Our target is a HicA family toxin from a type II toxin-antitoxin system in Chloroflexota, or possibly one domain of it.

Target sequence: MTMARRERRIERLRRSQTDVSPEQLRAALESVGFELVNIVGSHWHYRHPARPGLVSVPFRRPIKRTYVREALEAIDEVMNDGDG

Starting binder, a 71-residue minibinder: SPEAERILNEYKGRIERLAKAGASDDEIEALEAEFHSVLQAKGFSDEEIARAGFKLYLFRKQMVAYYAALR

Backbone model:
């Protein structure tokens, strides 16, 4: 159930990247193990122990598609690495 | 700002009531999104909204953990 809920949440984001809220993106990031580590200006910064670098998300509704795409790429990286 | 703080306190109260009642993560997230939209509609800066949203998010985590531990 929890894994199916996570996958539905992420898949919804992949299909609809134009009406994404920061709360939706936060939930998706956290579901795969990202953690909020800093806030700078209007951006929330997330980090995952399995990858280098931060994912920066503007806390603004809706989030521009480029930020959504970047976050989804980071999610894919940790899910692909974690498939093993 | 004093107005953003008053609104934040209102939503903290609503989130605590939901956490106490065992409401789902989706129900609580909907309140967080409503809070965000209210501040955005009132014209607060993106930075102010991000900071206020963080305060509400921390409060949500505290309340959910607290009431879960009482079980």
């Amino acid at each position: 159930m929890t894994m199916a809920r996570r996958e539905r949440r992420i898949e919804r984001l992949r299909r609809s990247q134009t009406d994404v809220s920061p709360e939706q993106l936060r939930a998706a990031l956290e579901s795969v193990g990202f953690e909020l580590v800093n806030i700078v200006g209007s951006h929330w910064h997330y980090r995952h122990p399995a990858r280098p670098g931060l994912v920066s998300v503007p806390f603004r509704r809706p989030i521009k598609r480029t930020y959504v795409r970047e976050a989804l790429e980071a999610i894919d990286e940790v899910m692909n690495d974690g498939d093993g | 700002s004093p107005e953003a703080e008053r609104i934040l306190n209102e939503y903290k109260g609503r989130i605590e009531r939901l956490a106490k009642a065992g409401a789902s993560d989706d129900e609580i997230e909907a309140l967080e999104a409503e809070f965000h939209s209210v501040l955005q509609a009132k014209g607060f800066s993106d930075e102010e909204i991000a900071r206020a949203g963080f305060k509400l998010y921390l409060f949500r985590k505290q309340m959910v953990a607290y009431y879960a531990a009482l079980r």

The site spans helix, strand and loop. It offers the target's charged Arg9, Glu23, Arg26, Glu30, Arg60 and Arg61, alongside its hydrophobic Leu36, Ile39, Trp44 and Phe59. The binder meets it with its second and third helices, and every mutation we follow is in the binder. All structures and binding changes here come from computer prediction, and none is measured in a lab.

## Round 1: positions 40 and 57

We begin with glutamine 40 to glutamate and tyrosine 57 to arginine, and compute much weaker binding. Originally, binder Gln40 hydrogen-bonds to the backbone of target Arg61, while binder Tyr57 lies against the target's Arg26, Leu36 and Trp44 and hydrogen-bonds to its Glu30. The variant cannot be placed reliably. Trading that ring for a positive charge beside target Arg26 is a plausible cause.

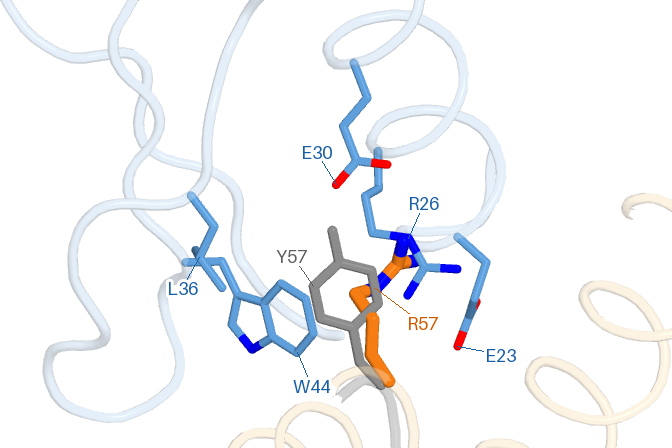
Tyrosine 57 to arginine, overlaid on the earlier pose near target Arg26, Glu30 and Trp44, with the old side chain gray, the new orange and target residues blue. Dashes in these pictures mark polar contacts in a single prediction; the description keeps to bonds found in a majority of the models.

## Round 2: positions 36 and 46

What histidine 36 to tyrosine and aspartate 46 to serine do to predicted binding is reduce it. The binder's histidine touches target Pro22, Phe59 and Arg60 and hydrogen-bonds to Glu23; the larger tyrosine bonds to Arg26 instead. Serine gives up the salt bridge to target Arg60, and binder Phe54 and Tyr57 lose touch with target Trp44. Either mutation could be responsible.

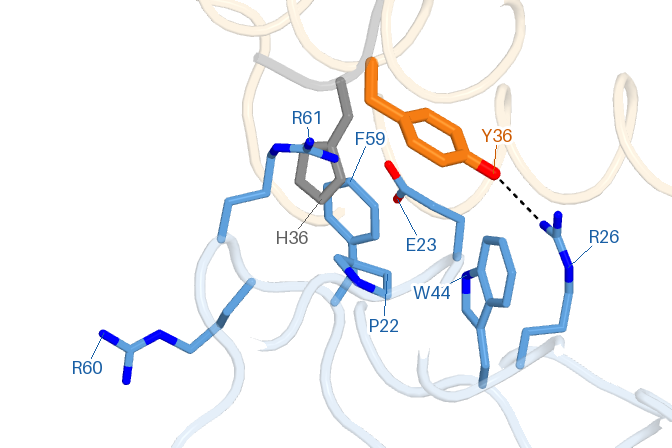
Histidine 36 to tyrosine, with target Glu23, Arg26 and Phe59.

## Round 3: positions 29, 57 and 60

With glutamate 29 to alanine, tyrosine 57 to arginine and arginine 60 to glutamine, the expected effect on affinity is severely detrimental. The binder's position is now uncertain. Glutamine removes a like charge near target Arg26, but alanine cannot keep the salt bridge to target Arg9, and the tyrosine ring is gone again.

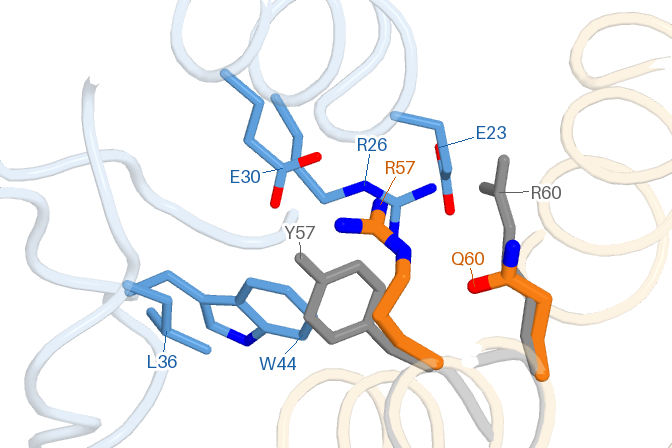
Tyrosine 57 to arginine and arginine 60 to glutamine, overlaid on the earlier pose near target Arg26 and Glu30.

## Round 4: positions 32, 50 and 60

For glutamate 32 to glutamine, alanine 50 to phenylalanine and arginine 60 to lysine, we compute far weaker binding, with no trustworthy arrangement. Binder Glu32 normally forms a salt bridge with target Arg26, which needs its charge. Binder Ala50 nestles against target Ser42 and Phe59, its backbone bonded to Trp44, so a ring may not fit. Lysine keeps the positive charge at 60.

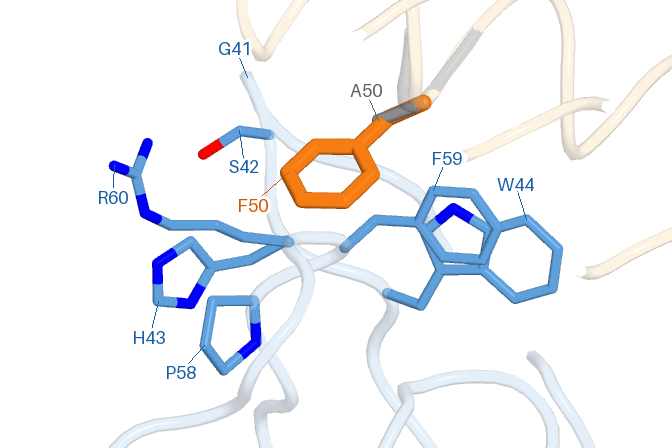
Alanine 50 to phenylalanine, overlaid on the earlier pose near target Ser42, Trp44 and Phe59.

## Round 5: position 54

What phenylalanine 54 to lysine does to modelled binding is essentially nothing. The ring covers target Leu36, Ile39 and Trp44, whereas lysine reaches only Ile39, and binder Asp26 also loses its bridge to target Arg5. The contacts don't explain this tolerance.

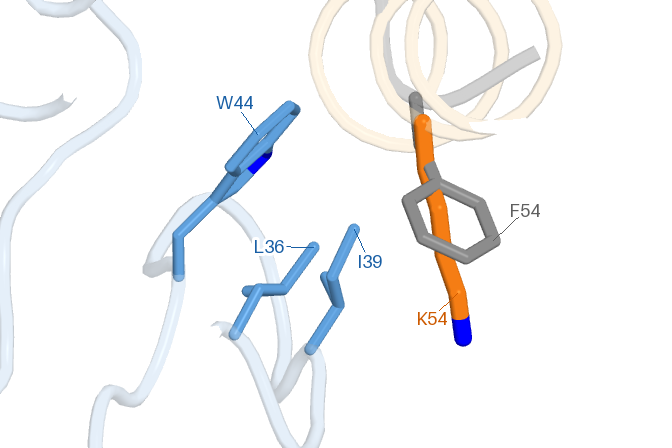
Phenylalanine 54 to lysine, with target Leu36, Ile39 and Trp44.

## Round 6: positions 40 and 54

From glutamine 40 to glutamate with phenylalanine 54 to glutamine, we expect no real effect on affinity. Binder Glu40 only grazes target Arg61, and binder Gln54 still meets target Ile39 and Trp44. Since glutamate is tolerated here, suspicion for round 1 falls on position 57.

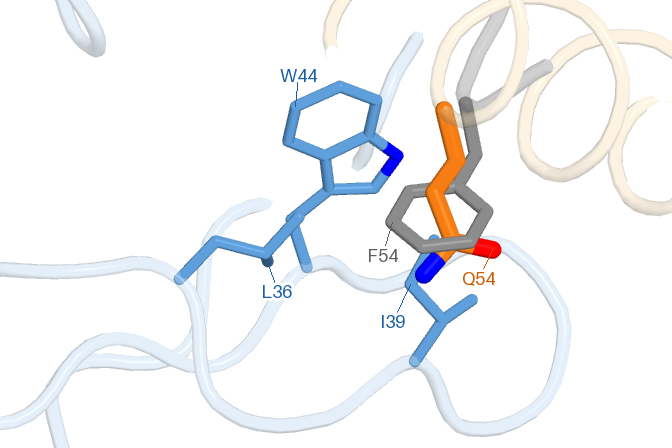
Phenylalanine 54 to glutamine, with target Leu36, Ile39 and Trp44.

## Round 7: position 32

Glutamate 32 to aspartate gives weaker computed binding, and the pose becomes doubtful. The charge is unchanged, but the side chain is one carbon shorter. We can infer that the bridge to target Arg26 needs glutamate's reach.

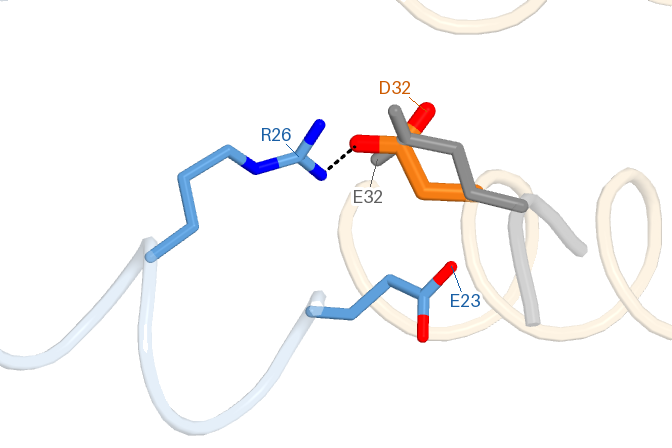
Glutamate 32 to aspartate, with target Glu23 and Arg26.

## Round 8: positions 26 and 29

Aspartate 26 to serine and glutamate 29 to lysine reduce predicted binding relative to the running best. Both acids pair with target Arg9, and the aspartate with Arg5 too. Neither replacement holds a lasting contact, and binder His36 loses its bond to target Glu23. This positive patch seems to prefer an acidic partner.

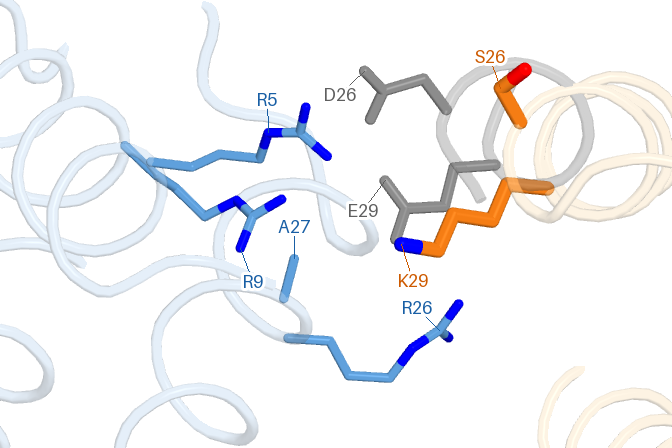
Aspartate 26 to serine and glutamate 29 to lysine, with target Arg5 and Arg9.

## Round 9: positions 32 and 57

The expected effect of glutamate 32 to lysine with tyrosine 57 to phenylalanine is strongly detrimental, and no reliable complex emerges. Lysine puts a positive charge where target Arg26 had an acidic partner, while phenylalanine lacks the hydroxyl that bonds to target Glu30. We cannot separate the two.

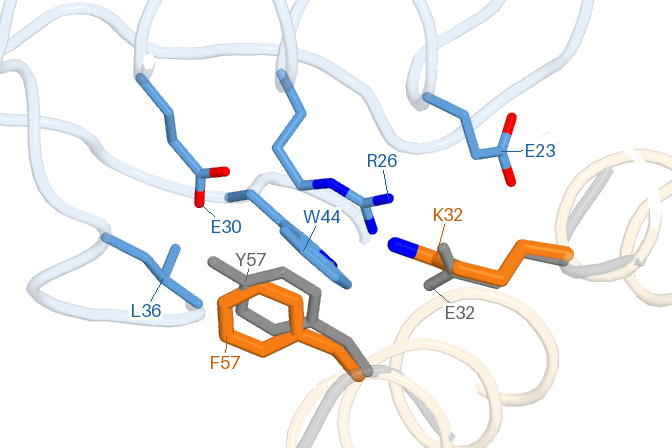
Glutamate 32 to lysine and tyrosine 57 to phenylalanine, overlaid on the earlier pose near target Arg26 and Glu30.

## Round 10: position 50

For alanine 50 to aspartate, computed binding is much weaker, with the docking left unresolved. This mutation stands alone, so the position itself matters. The snug space by target Ser42, Trp44 and Phe59 probably resists both extra bulk and a buried charge.

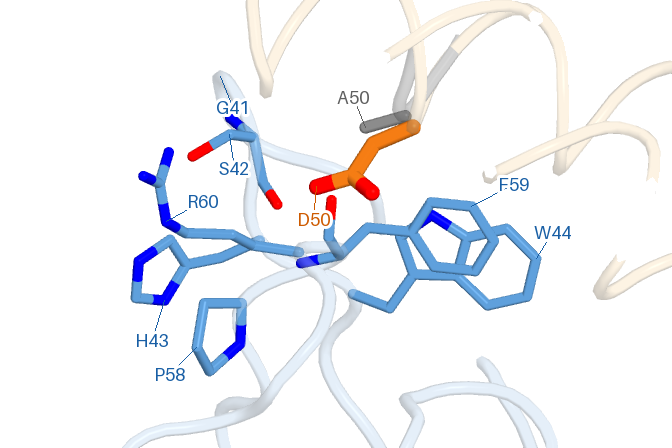
Alanine 50 to aspartate, overlaid on the earlier pose near target Ser42, Trp44 and Phe59.

## Round 11: position 46

What aspartate 46 to glutamate does to predicted binding is improve it. Both acids form a salt bridge with target Arg60, but the longer glutamate also lies against that arginine. This seems to outweigh losses elsewhere, including the bond from binder His36 to target Glu23. The variant becomes the running best.

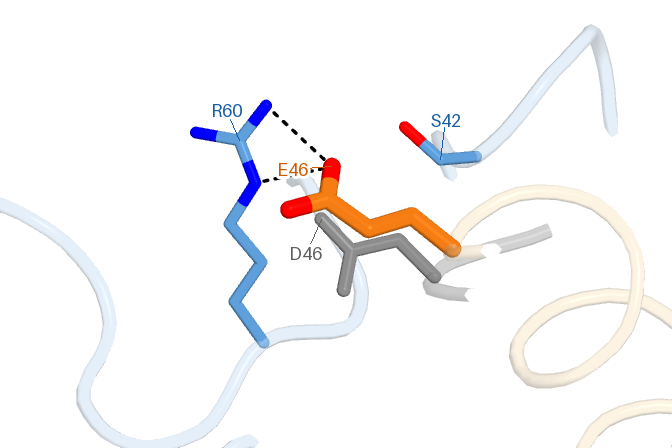
Aspartate 46 to glutamate, with target Ser42 and Arg60.

## Round 12: positions 33 and 40

Alanine 33 to glutamine with glutamine 40 to glutamate has no appreciable expected effect on affinity. In the running best, the alanine only skims the target and the glutamine holds no stable contact. Now binder Gln33 rests on target Glu23, and binder Glu40 bridges to target Arg61. Added contacts evidently need not bring a gain, and we keep neither mutation.

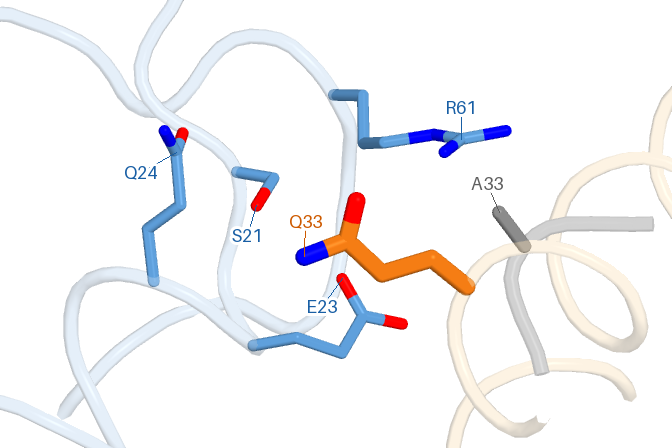
Alanine 33 to glutamine, with target Glu23, Gln24 and Arg61.

## Round 13: positions 40, 53 and 60

For glutamine 40 to glutamate, glycine 53 to alanine and arginine 60 to lysine, we compute tighter binding. Alanine's methyl group settles against target Trp44 and Phe59, which glycine hardly reaches, and alanine also suits a helix better. Binder Glu40 bridges to target Arg61, binder His36 regains its bond to target Glu23, and binder Lys60 remains a like charge near target Arg26. Filling that gap is an appealing explanation, though nothing isolates it. All three carry forward.

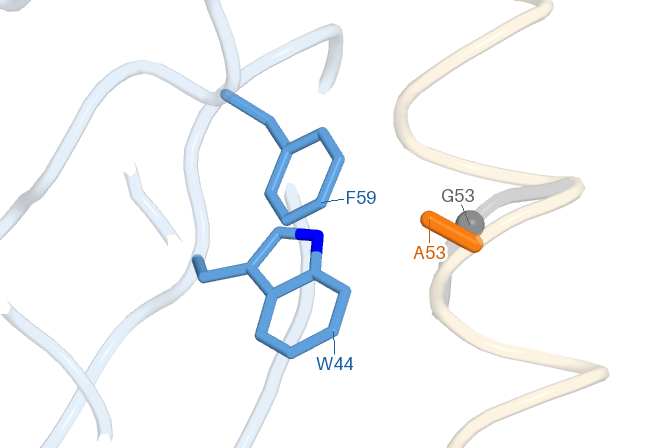
Glycine 53 to alanine, with target Trp44 and Phe59.

## Round 14: positions 36, 40 and 53

Histidine 36 to phenylalanine, glutamate 40 to arginine and alanine 53 to arginine sharply reduce predicted binding, leaving no dependable placement. Phenylalanine cannot hydrogen-bond to target Glu23, binder Arg40 would repel target Arg61, and binder Arg53 could crowd target Trp44 and Phe59. Any of these might suffice.

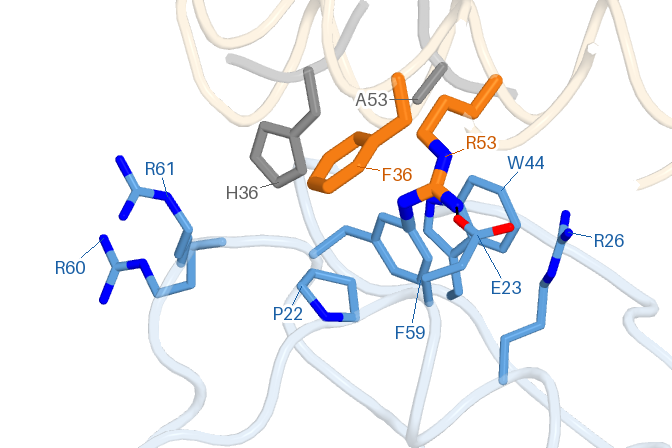
Histidine 36 to phenylalanine and alanine 53 to arginine, with target Glu23, Trp44 and Phe59.

## Round 15: positions 46, 50 and 57

With glutamate 46 to aspartate, alanine 50 to isoleucine and tyrosine 57 to tryptophan, the expected effect on affinity is very detrimental. Aspartate keeps only the salt bridge to target Arg60. Binder Ile50 loses the backbone bond to target Trp44, and binder Trp57 still bonds to target Glu30 but leaves Arg26. The bridges from binder Glu32 and Glu40 also vanish, suggesting that bulkier residues shift the interface.

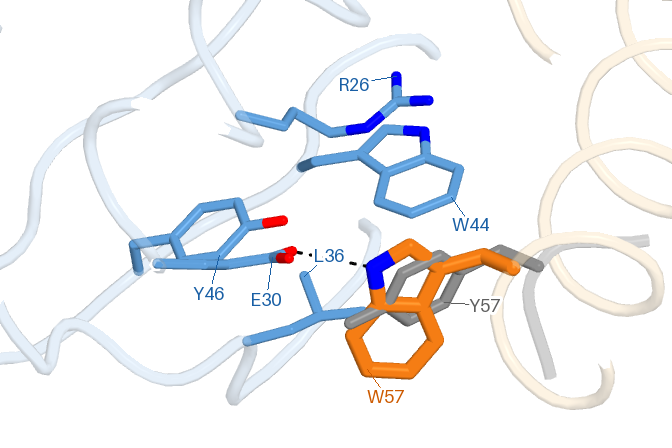
Tyrosine 57 to tryptophan, with target Arg26, Glu30, Leu36 and Trp44.

## Round 16: positions 33, 36 and 53

For alanine 33 to aspartate, histidine 36 to valine and alanine 53 to glutamate, computed binding is far weaker and the geometry unreliable. Aspartate brings a like charge toward target Glu23, valine gives up histidine's bond to that residue, and glutamate puts a charge by the target's Trp44 and Phe59. The blame may be shared.

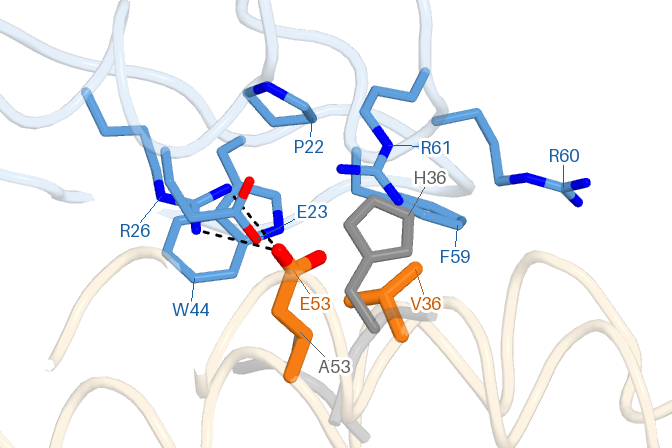
Histidine 36 to valine and alanine 53 to glutamate, with target Glu23, Trp44 and Phe59.

## Round 17: positions 46 and 53

What glutamate 46 to aspartate and alanine 53 to arginine do to modelled binding is greatly reduce it. Aspartate keeps its contacts with target Arg60. Binder Arg53 bridges to target Glu23, but leaves Trp44 and approaches the like-charged Arg26. Binder His36 loses its hold on target Pro22, Glu23 and Arg60, so the arginine may be displacing it.

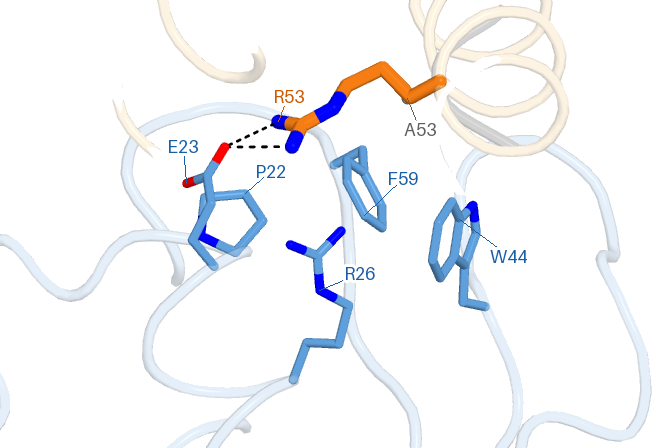
Alanine 53 to arginine, with target Glu23, Arg26, Trp44 and Phe59.

## Round 18: position 53

The expected effect of alanine 53 to valine on affinity is strongly detrimental. Valine still touches target Trp44 and Phe59, though binder His36 slips off target Arg60 and binder Glu29 off target Glu23. These small changes hardly explain so large a drop. Perhaps the space fits a methyl group and no more.

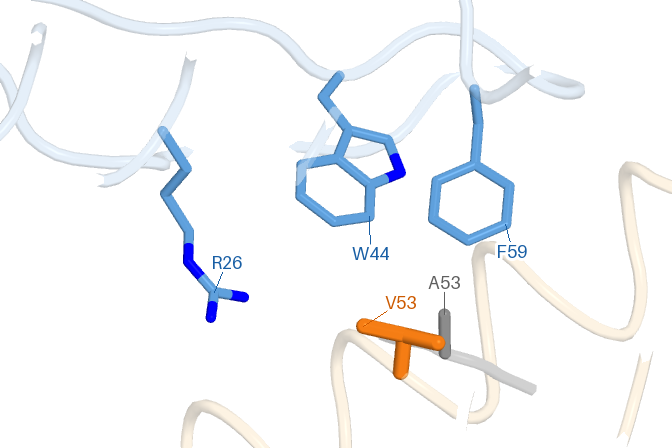
Alanine 53 to valine, with target Arg26, Trp44 and Phe59.

## Round 19: positions 33 and 51

For alanine 33 to glutamine with arginine 51 to glutamine, we compute tighter binding. Binder Gln33 again rests on target Glu23. Where the arginine only brushes target Ile39 and Gly41, binder Gln51 lies against Ile39 and hydrogen-bonds to the Gly41 backbone. Round 12 hints that position 51 matters more, but its background differs. We keep both.

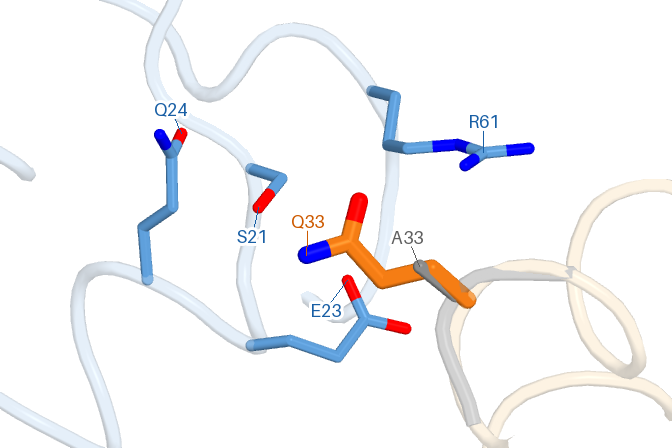
Alanine 33 to glutamine, with target Glu23, Gln24 and Arg61.

That variant is the overall best, with a confidently modelled interface and much better predicted binding than the start. It carries Gln33, Glu40, Glu46, Gln51, Ala53 and Lys60.

Final binder: SPEAERILNEYKGRIERLAKAGASDDEIEALEQEFHSVLEAKGFSEEEIAQAAFKLYLFKKQMVAYYAALR

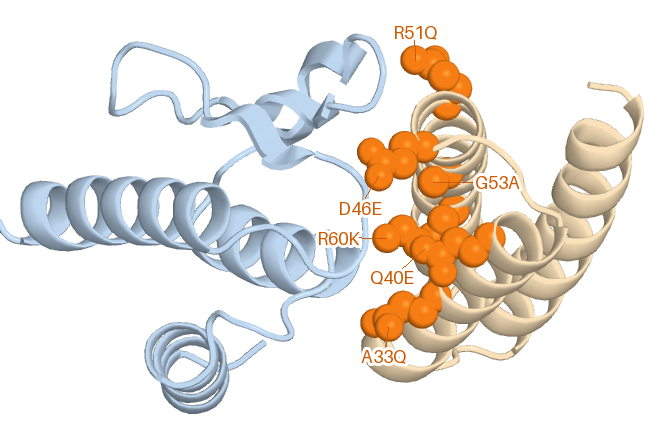
The final complex, target pale blue and binder pale orange, with side chains that differ from the start as orange spheres.

So what does this target want? The predictions favor acids facing its arginines: binder Asp26 for Arg9, Glu32 for Arg26, Glu46 for Arg60 and Glu40 for Arg61. Length counts at 32 and 46, where glutamate outdoes aspartate, while the evidence for Glu40 is weaker.

Against the target's Trp44 and Phe59, they favor alanine at binder positions 50 and 53. They also favor keeping binder His36 and Tyr57, rings that combine close contact with hydrogen bonds to target Glu23 and Glu30, although neither is ever mutated alone. Glutamines at 33 and 51 help as a pair, and position 54 tolerates polar replacements.

What the predictions discourage is bulk or charge at binder positions 50 and 53, and taking away or reversing the negative charges that face the target's arginines.